The target is the anti-sigma factor antagonist from Actinokineospora.

Target sequence: MNDFNHTVSTDPGRVVVTVEGELDMHTSVEFKQVLMDLVADDTDLLVDLSGLTFVDSSGLSAFIAVHKSTLNHERASLLLARVPPFLNRILAVTGLAAVLPIAGAQANS

Starting minibinder sequence: SAKEARRKEVVELMKGFWAATAPSVLRKTAGESPATVKAHLKDQAKALKEIVDAMPEELKDAKKELREIIKEINAEIDETYPN

Co-folded model of the target and the binder:
Amino acid sequence: MNDFNHTVSTDPGRVVVTVEGELDMHTSVEFKQVLMDLVADDTDLLVDLSGLTFVDSSGLSAFIAVHKSTLNHERASLLLARVPPFLNRILAVTGLAAVLPIAGAQANS
Amino acid sequence: SAKEARRKEVVELMKGFWAATAPSVLRKTAGESPATVKAHLKDQAKALKEIVDAMPEELKDAKKELREIIKEINAEIDETYPN
Repeated sequence: MNDFNHTVSTDPGRVVVTVEGELDMHTSVEFKQVLMDLVADDTDLLVDLSGLTFVDSSGLSAFIAVHKSTLNHERASLLLARVPPFLNRILAVTGLAAVLPIAGAQANS
Repeated sequence: SAKEARRKEVVELMKGFWAATAPSVLRKTAGESPATVKAHLKDQAKALKEIVDAMPEELKDAKKELREIIKEINAEIDETYPN
């Protein structure tokens, strides 16, 4: 049993990456590379975080790095969806919720 | 003030975030050499700095305080793992 799993699926117009488990020093390296490769392929990414149970500094830094990569890659994007409450609080308090693109912030009134 | 309260909340949350990170590293590296443990802790401290650097500049006072805390974290890692 792995501490972290991801699955990749294709929706119309985007790729959905769904995650489960703990994003830590070991699991974040490979996961970051998966997302970076998709950015390099000019992909519109939605990352479904509903299964995420833990994130440490390396995990959160990975999302920041991927986001920054999309800023330099005009035909790629990142969208974080279904952010669990523990992570949503971290993003809100640190102001990163205004930096990282979070699904539903403006579309679901 | 509300701005001062926000700064304190940001700093305390990030200190708590590091406090949870370090035990996770130690648990996940059980049985590895001290040099390997040190490298992982240093990588985590670097990642913490990357998070702080990404925070909006309206939090500049909190970011300044957190950068000093990260320097202290790195010094403690070097003290604990001197090799």

Every structure here, and every verdict on whether a change strengthens, weakens or preserves binding, is computed rather than measured.

## Candidate 1

In the binder's first helix, Arg6 hydrogen-bonds to the backbone of target Val93, and Met14 grazes target Thr94. What does Arg6Leu/Met14His do?

The pair is predicted to be very harmful and is dropped. Leu6 has no lasting contact, although His14 rests against target Val93 and Thr94, and binder Leu48 now meets target Ser57. The cost may come from the lost hydrogen bond, from placing a polar ring beside a hydrophobic surface, or both.

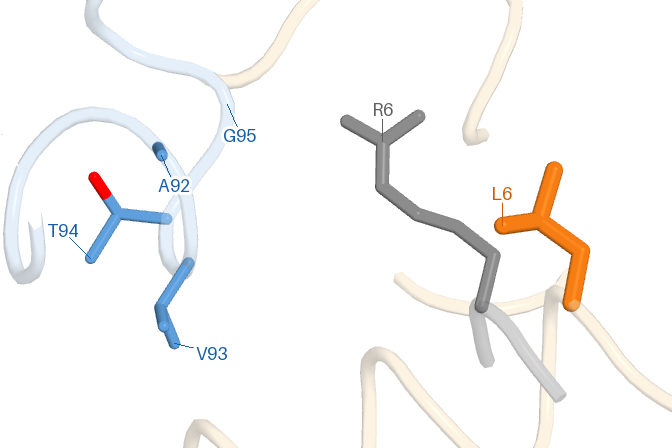
Arg6Leu near target Val93 and Thr94, with the old side chain in gray, the new one in orange and target residues in blue. Here and below, any dashes link polar atoms that lie close in one sampled model; some don't hold up in repeat predictions, and the text doesn't count them.

## Candidate 2

Binder Phe17, in the first helix, lies against target Val55, Asp56, Ser57, Leu60 and Ile90. Binder Ile51, in the second, meets target Ser57, Leu60, Ser61 and Ile64. How does Phe17Ala/Ile51Leu fare?

By the model, this candidate is far less likely to bind, so the starting design stays. Ala17 holds none of the ring's contacts, and Leu51 loses target Ile64. Thinner packing from both helices probably explains the result.

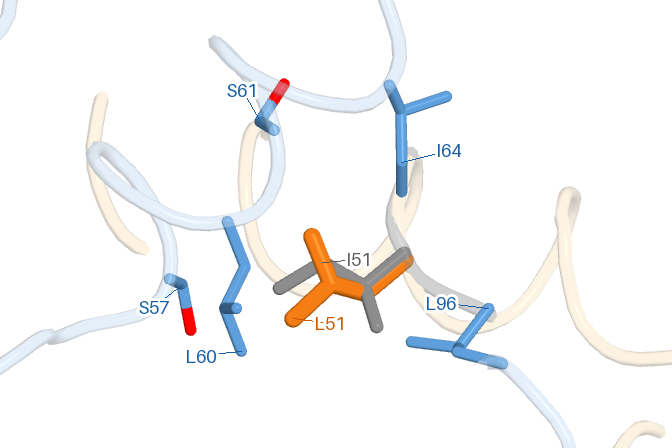
Ile51Leu beside target Ser57, Leu60, Ser61 and Ile64.

## Candidate 3

Binder Val10, in the first helix, touches target Val93, while binder Phe17 covers the patch around target Leu60 and Ile90. What follows from Val10Tyr/Phe17Tyr?

Binding becomes much less likely, by the model, and neither change is kept. The binder cannot be placed reliably, so there are no new contacts to read. Extra bulk at position 10 or a buried hydroxyl at 17 could be responsible.

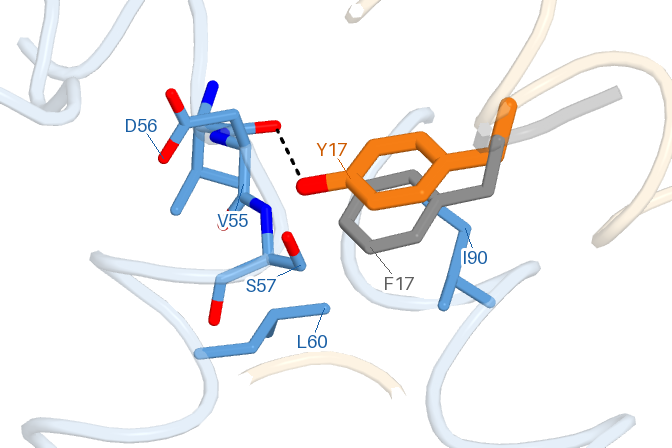
Phe17Tyr among target Val55, Asp56, Ser57, Leu60 and Ile90.

## Candidate 4

Binder Arg6 bonds to the backbone of target Val93, and Pro56, in a binder loop, sits against target Gly95. What is the effect of Arg6Phe/Pro56Ile?

The prediction is one of severe harm, and the starting design remains. No trustworthy arrangement of the complex emerges. Phenylalanine cannot supply arginine's hydrogen bond, and removing proline may loosen the loop, but either explanation is conjecture.

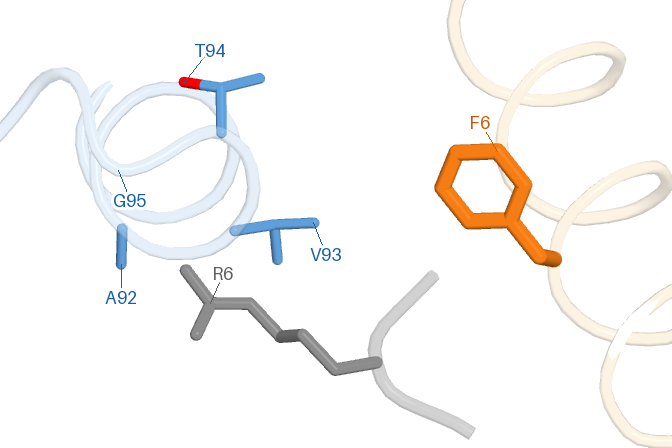
Arg6Phe, overlaid on the earlier design's pose, near target Ala92, Val93, Thr94 and Gly95.

## Candidate 5

Along the binder's first helix, Leu13 touches target Ile90 and Val93, while Lys28 forms a salt bridge with target Asp24 and leans on target His26. Does Leu13Arg/Lys28Arg alter the outlook?

The pair is predicted to be harmless but brings no gain and is not kept. Arg28 forms salt bridges with target Asp3, Glu22 and Asp24. Arg13 retains leucine's contacts but puts positive charge near target Arg89, which loses its salt bridge to binder Glu9. Attraction at one site may offset repulsion at the other.

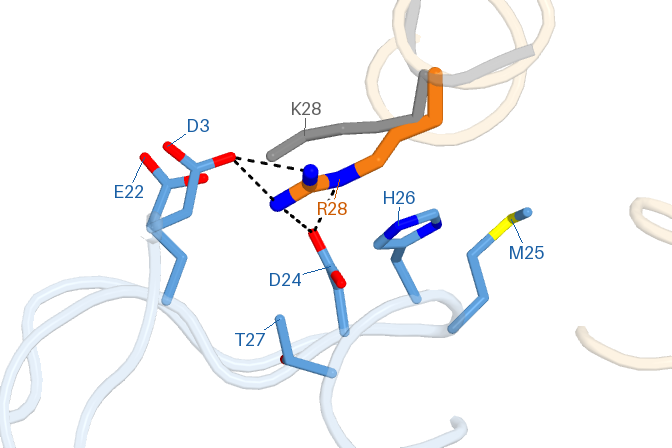
Lys28Arg beside target Asp3, Glu22, Asp24 and His26.

## Candidate 6

Binder Phe17 covers the target's Leu60 and Ile90 patch, and Ala47, in the binder's second helix, touches target Ser57. What happens with Phe17Lys/Ala47His?

By the model, binding is about as likely as before, and the starting design stays. Lys17 only brushes target Val55 and Ile90, and binder Ile51 loses target Ser61. His47, however, lies against target Ser57, Ser58 and Ser61 and hydrogen-bonds to Ser58, which may compensate for the missing phenyl ring.

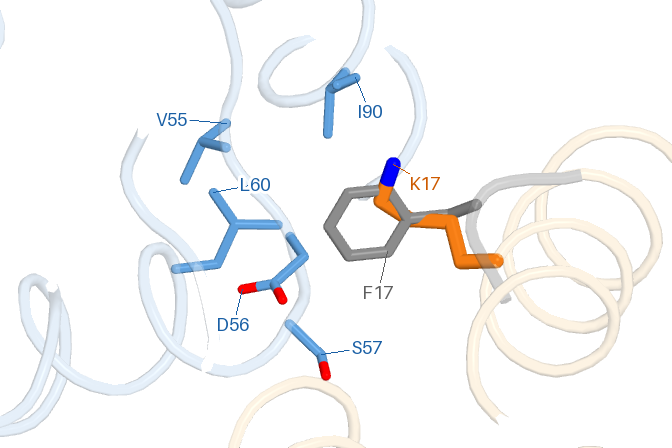
Phe17Lys among target Val55, Asp56, Ser57, Leu60 and Ile90.

## Candidate 7

Binder Leu13 contacts target Ile90 and Val93, whereas Ala20, farther along the same helix, has no regular partner. How does Leu13Val/Ala20Gly compare?

This candidate is more likely to bind, by the model, and becomes the best design so far. Val13 keeps the same partners, Gly20 grazes target Phe54, and binder Thr21 gains a hydrogen bond to the backbone of target Ser57. The smaller residues may let the helix settle closer, though neither can be credited alone.

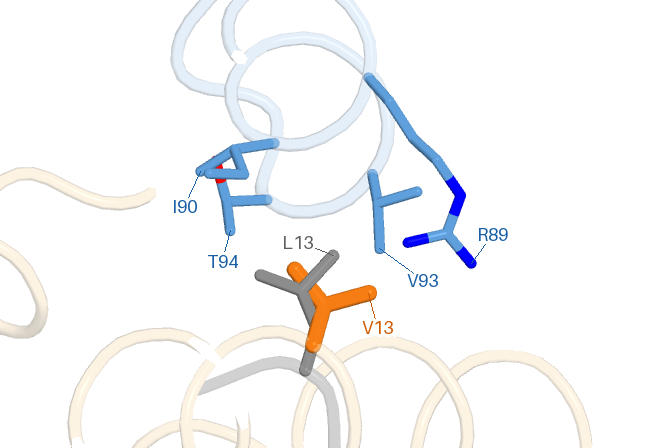
Leu13Val near target Arg89, Ile90, Val93 and Thr94.

## Candidate 8

Glu9, in the binder's first helix, forms a salt bridge with target Arg89 and touches target Val93. Ala54, in its second, meets target Ile64. What comes of Glu9Tyr/Ala54Ser?

The changes are predicted to be harmless without helping, and are set aside. Tyr9 hydrogen-bonds to target Arg89 and Ser54 to target Lys68, while both keep the earlier packing. These hydrogen bonds may roughly repay the lost salt bridge.

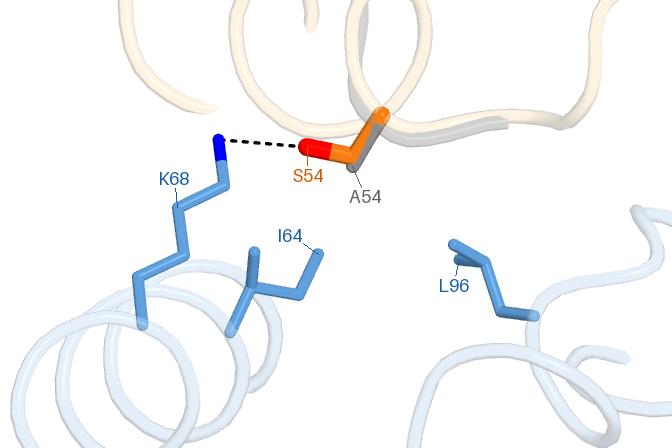
Ala54Ser beside target Ile64, Lys68 and Leu96.

## Candidate 9

Binder Val25, in the first helix, rests on target Met25, and binder Met55, in the loop, lies against target Thr94 and Leu96. Where does Val25Gly/Met55Lys lead?

It leads to a design far less likely to bind, by the model, and is discarded. The binder's position is too uncertain to assign contacts. Glycine removes a hydrophobic side chain and can weaken a helix, while lysine brings charge to a largely nonpolar spot; either might hurt.

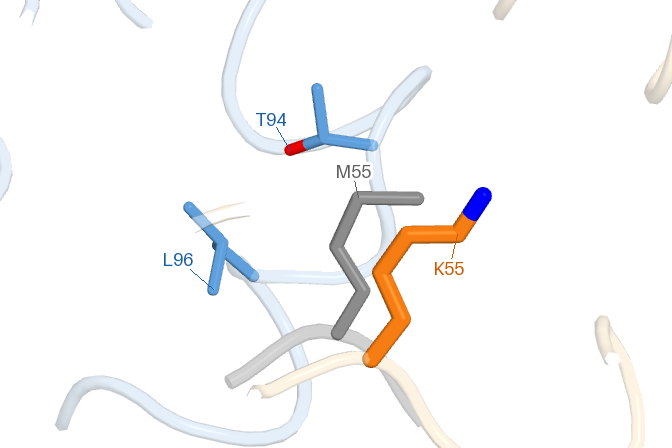
Met55Lys next to target Thr94 and Leu96.

## Candidate 10

In the best design so far, binder Met14 touches target Thr94. Binder Lys28 forms salt bridges with target Glu22 and Asp24 and a backbone hydrogen bond with target His26. What does Met14Glu/Lys28Phe do?

This pair is predicted to be strongly harmful and is dropped. With no dependable structure of the complex, the cause is uncertain. Plausibly, phenylalanine leaves the target's acidic patch without a partner, and glutamate is costly to bury near target Thr94.

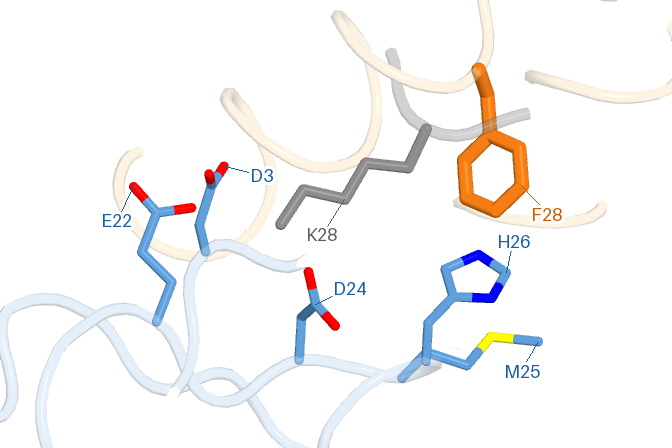
Lys28Phe near target Asp3, Glu22, Asp24 and His26.

## Candidate 11

In the binder's first helix, Glu12 has no persistent target contact, and Ser24 touches target Phe54. What is the result of Glu12Asp/Ser24Asn?

Predicted to be helpful, the pair is carried forward. Asn24 stays against target Phe54 and adds a hydrogen bond to target Asp24, while Asp12 remains unengaged. Elsewhere, binder Pro56 reaches target Val99, and binder Lys28 loses its packing against target Asp24. The longer amide's reach to an acidic partner is a likely contributor, though it is not tested alone.

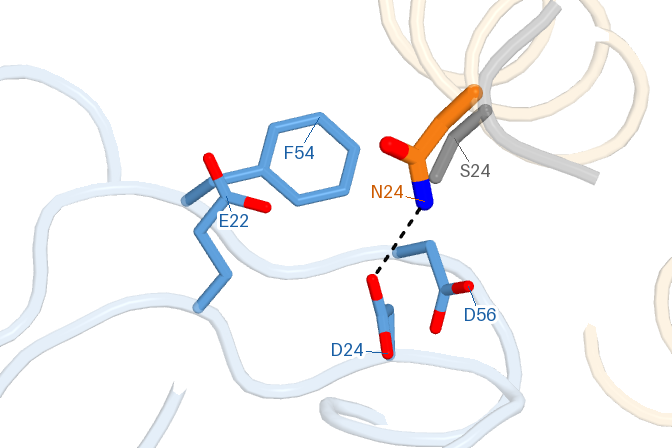
Ser24Asn among target Glu22, Asp24, Phe54 and Asp56.

## Candidate 12

Binder Pro23 sits within the first helix without a stable target contact, and binder Met55 meets target Thr94 and Leu96. How does Pro23Ala/Met55Ile turn out?

The model makes this candidate more likely to bind, so both changes join the best design so far. Ala23 has no partner either, and Ile55 keeps methionine's. Binder Val10 gains target Thr94 and binder Thr21 adds a hydrogen bond to target Ser57, while binder Thr29 loses target Met25. Proline disrupts helices, so replacing it may seat this one better, but the two changes are not separated.

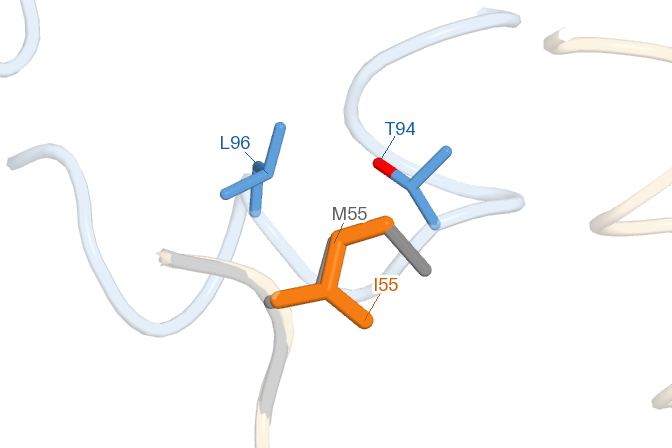
Met55Ile beside target Thr94 and Leu96.

## Candidate 13

Binder Val13 touches target Ile90 and Val93, and His40, in the binder's second helix, touches target Met25. What about Val13Phe/His40Leu?

The likelihood of binding is essentially unchanged, by the model, and the pair is not adopted. Phe13 adds target Arg89, Leu40 keeps target Met25, and binder Lys28 reaches that methionine too. However, binder Glu9, Val10 and Phe17 lose target Val93, Thr94 and Val55, respectively. The larger ring seems to gain contact at its neighbors' expense.

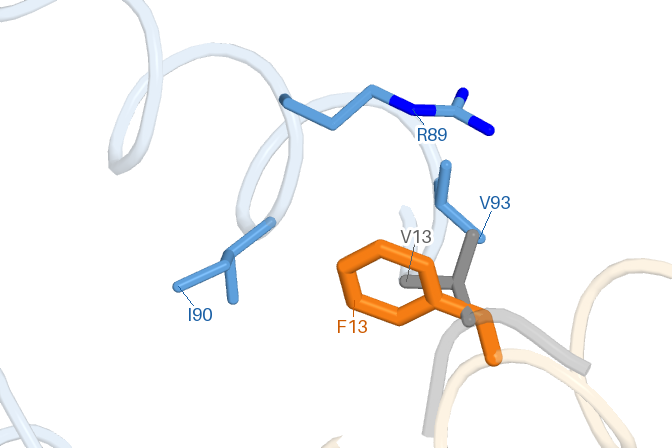
Val13Phe near target Arg89, Ile90 and Val93.

## Candidate 14

Binder Arg6 still bonds to the backbone of target Val93, while binder Lys28 now pairs with target Asp3, Glu22 and Asp24 and touches target His26. What follows from Arg6Leu/Lys28Arg?

Together they are predicted to be harmless, and the best design so far stands. Leu6 loses the hydrogen bond. Arg28 keeps the salt bridges and hydrogen-bonds to target His26, and binder Arg27 pairs with target Glu22. Either these gains cover the loss, or Arg6 matters little, which would implicate Met14His in candidate 1.

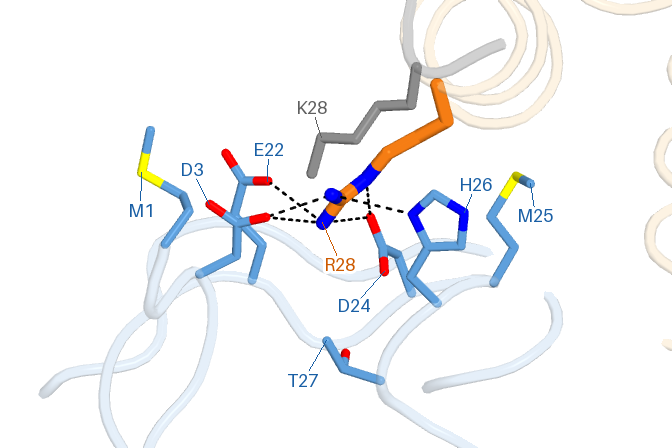
Lys28Arg among target Asp3, Glu22, Asp24, Met25 and His26.

## Candidate 15

Where the binder's second helix meets the loop, Ala54 touches target Ile64, and Ile55 touches target Thr94 and Leu96. How does Ala54Phe/Ile55Leu fare?

By the model, it is about equally likely to bind, so it is passed over. Phe54 spreads across target Ile64, Lys68, Leu96, Val99 and Leu100. Yet binder Leu55 and Leu59 both lose target Thr94, and binder Pro56 loses target Val99. Looser loop packing may cancel what the ring adds.

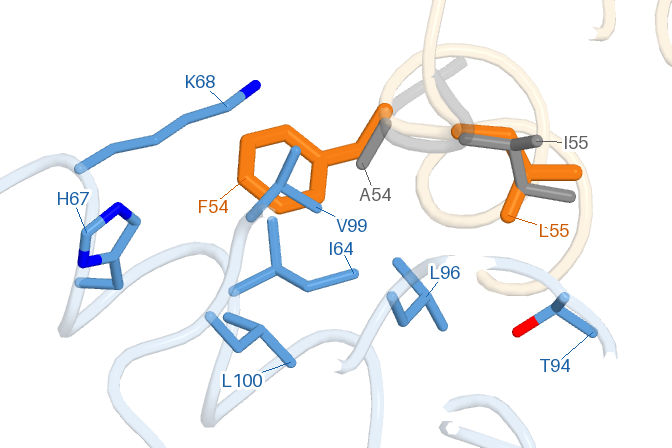
Ala54Phe/Ile55Leu near target Ile64, Lys68, Thr94, Leu96, Val99 and Leu100.

## Candidate 16

Binder Ala47 rests against target Ser57, and binder Ile55 against target Thr94 and Leu96. What is the effect of Ala47Ser/Ile55Met?

These changes are predicted to be harmless but no improvement, and are not kept. Both residues retain their partners, although binder Val10 loses target Thr94 and binder Pro56 loses target Val99. Methionine's return at no clear cost suggests that Pro23Ala mattered in candidate 12, though the accompanying serine leaves this open.

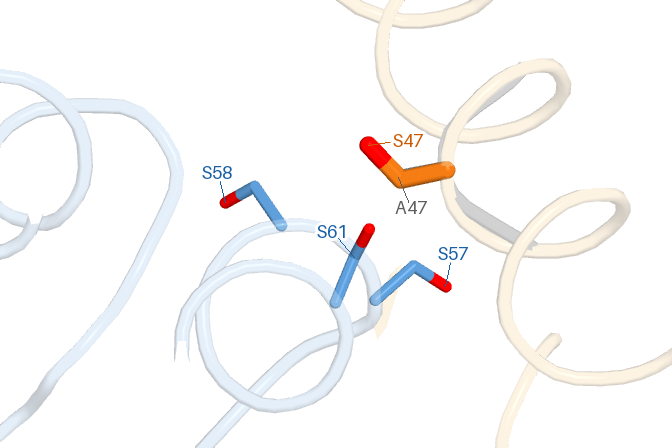
Ala47Ser beside target Ser57, Ser58 and Ser61.

## The resulting design

The overall best is candidate 12, which carries Glu12Asp/Leu13Val/Ala20Gly/Pro23Ala/Ser24Asn/Met55Ile. By the model, it is far more likely to bind than the starting design, and its interface is predicted with confidence.

Final sequence: SAKEARRKEVVDVMKGFWAGTAANVLRKTAGESPATVKAHLKDQAKALKEIVDAIPEELKDAKKELREIIKEINAEIDETYPN

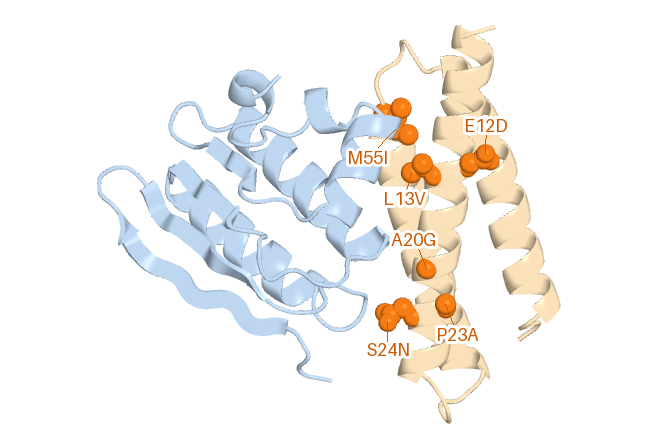
The whole final complex, with the target in pale blue, the binder in pale orange and side chains that differ from the start as orange spheres.

## What this target wants

The predictions favor nonpolar side chains over the target's hydrophobic surface. Binder Val10, Val13 and Met14 cover target Ile90, Val93 and Thr94, and binder Phe17 and Ile51 converge on target Leu60. In the binder's loop, isoleucine, methionine or leucine at 55 suits target Leu96, with Pro56 alongside. Larger side chains at 13 or 54 bring no net gain in the pairs tried.

Polar partners are favored around target Asp56, Ser57, Ser58 and Ser61, supplied by binder Thr21, Gln44 and Glu50. The target's acidic Asp3, Glu22 and Asp24 suit lysine or arginine at binder position 28, with asparagine at 24. Nearby, binder Val25 and His40 contact target Met25, and the favored first helix has glycine at 20 and alanine in place of proline at 23.

Because changes come in pairs, the warnings are tentative. The predictions disfavor designs that strip packing from binder positions 17 or 25 without compensation, put tyrosines at 10 and 17, place polar or charged groups at 14 or 55, remove the positive charge at 28, or replace both Arg6 and Pro56 with bulky hydrophobic residues.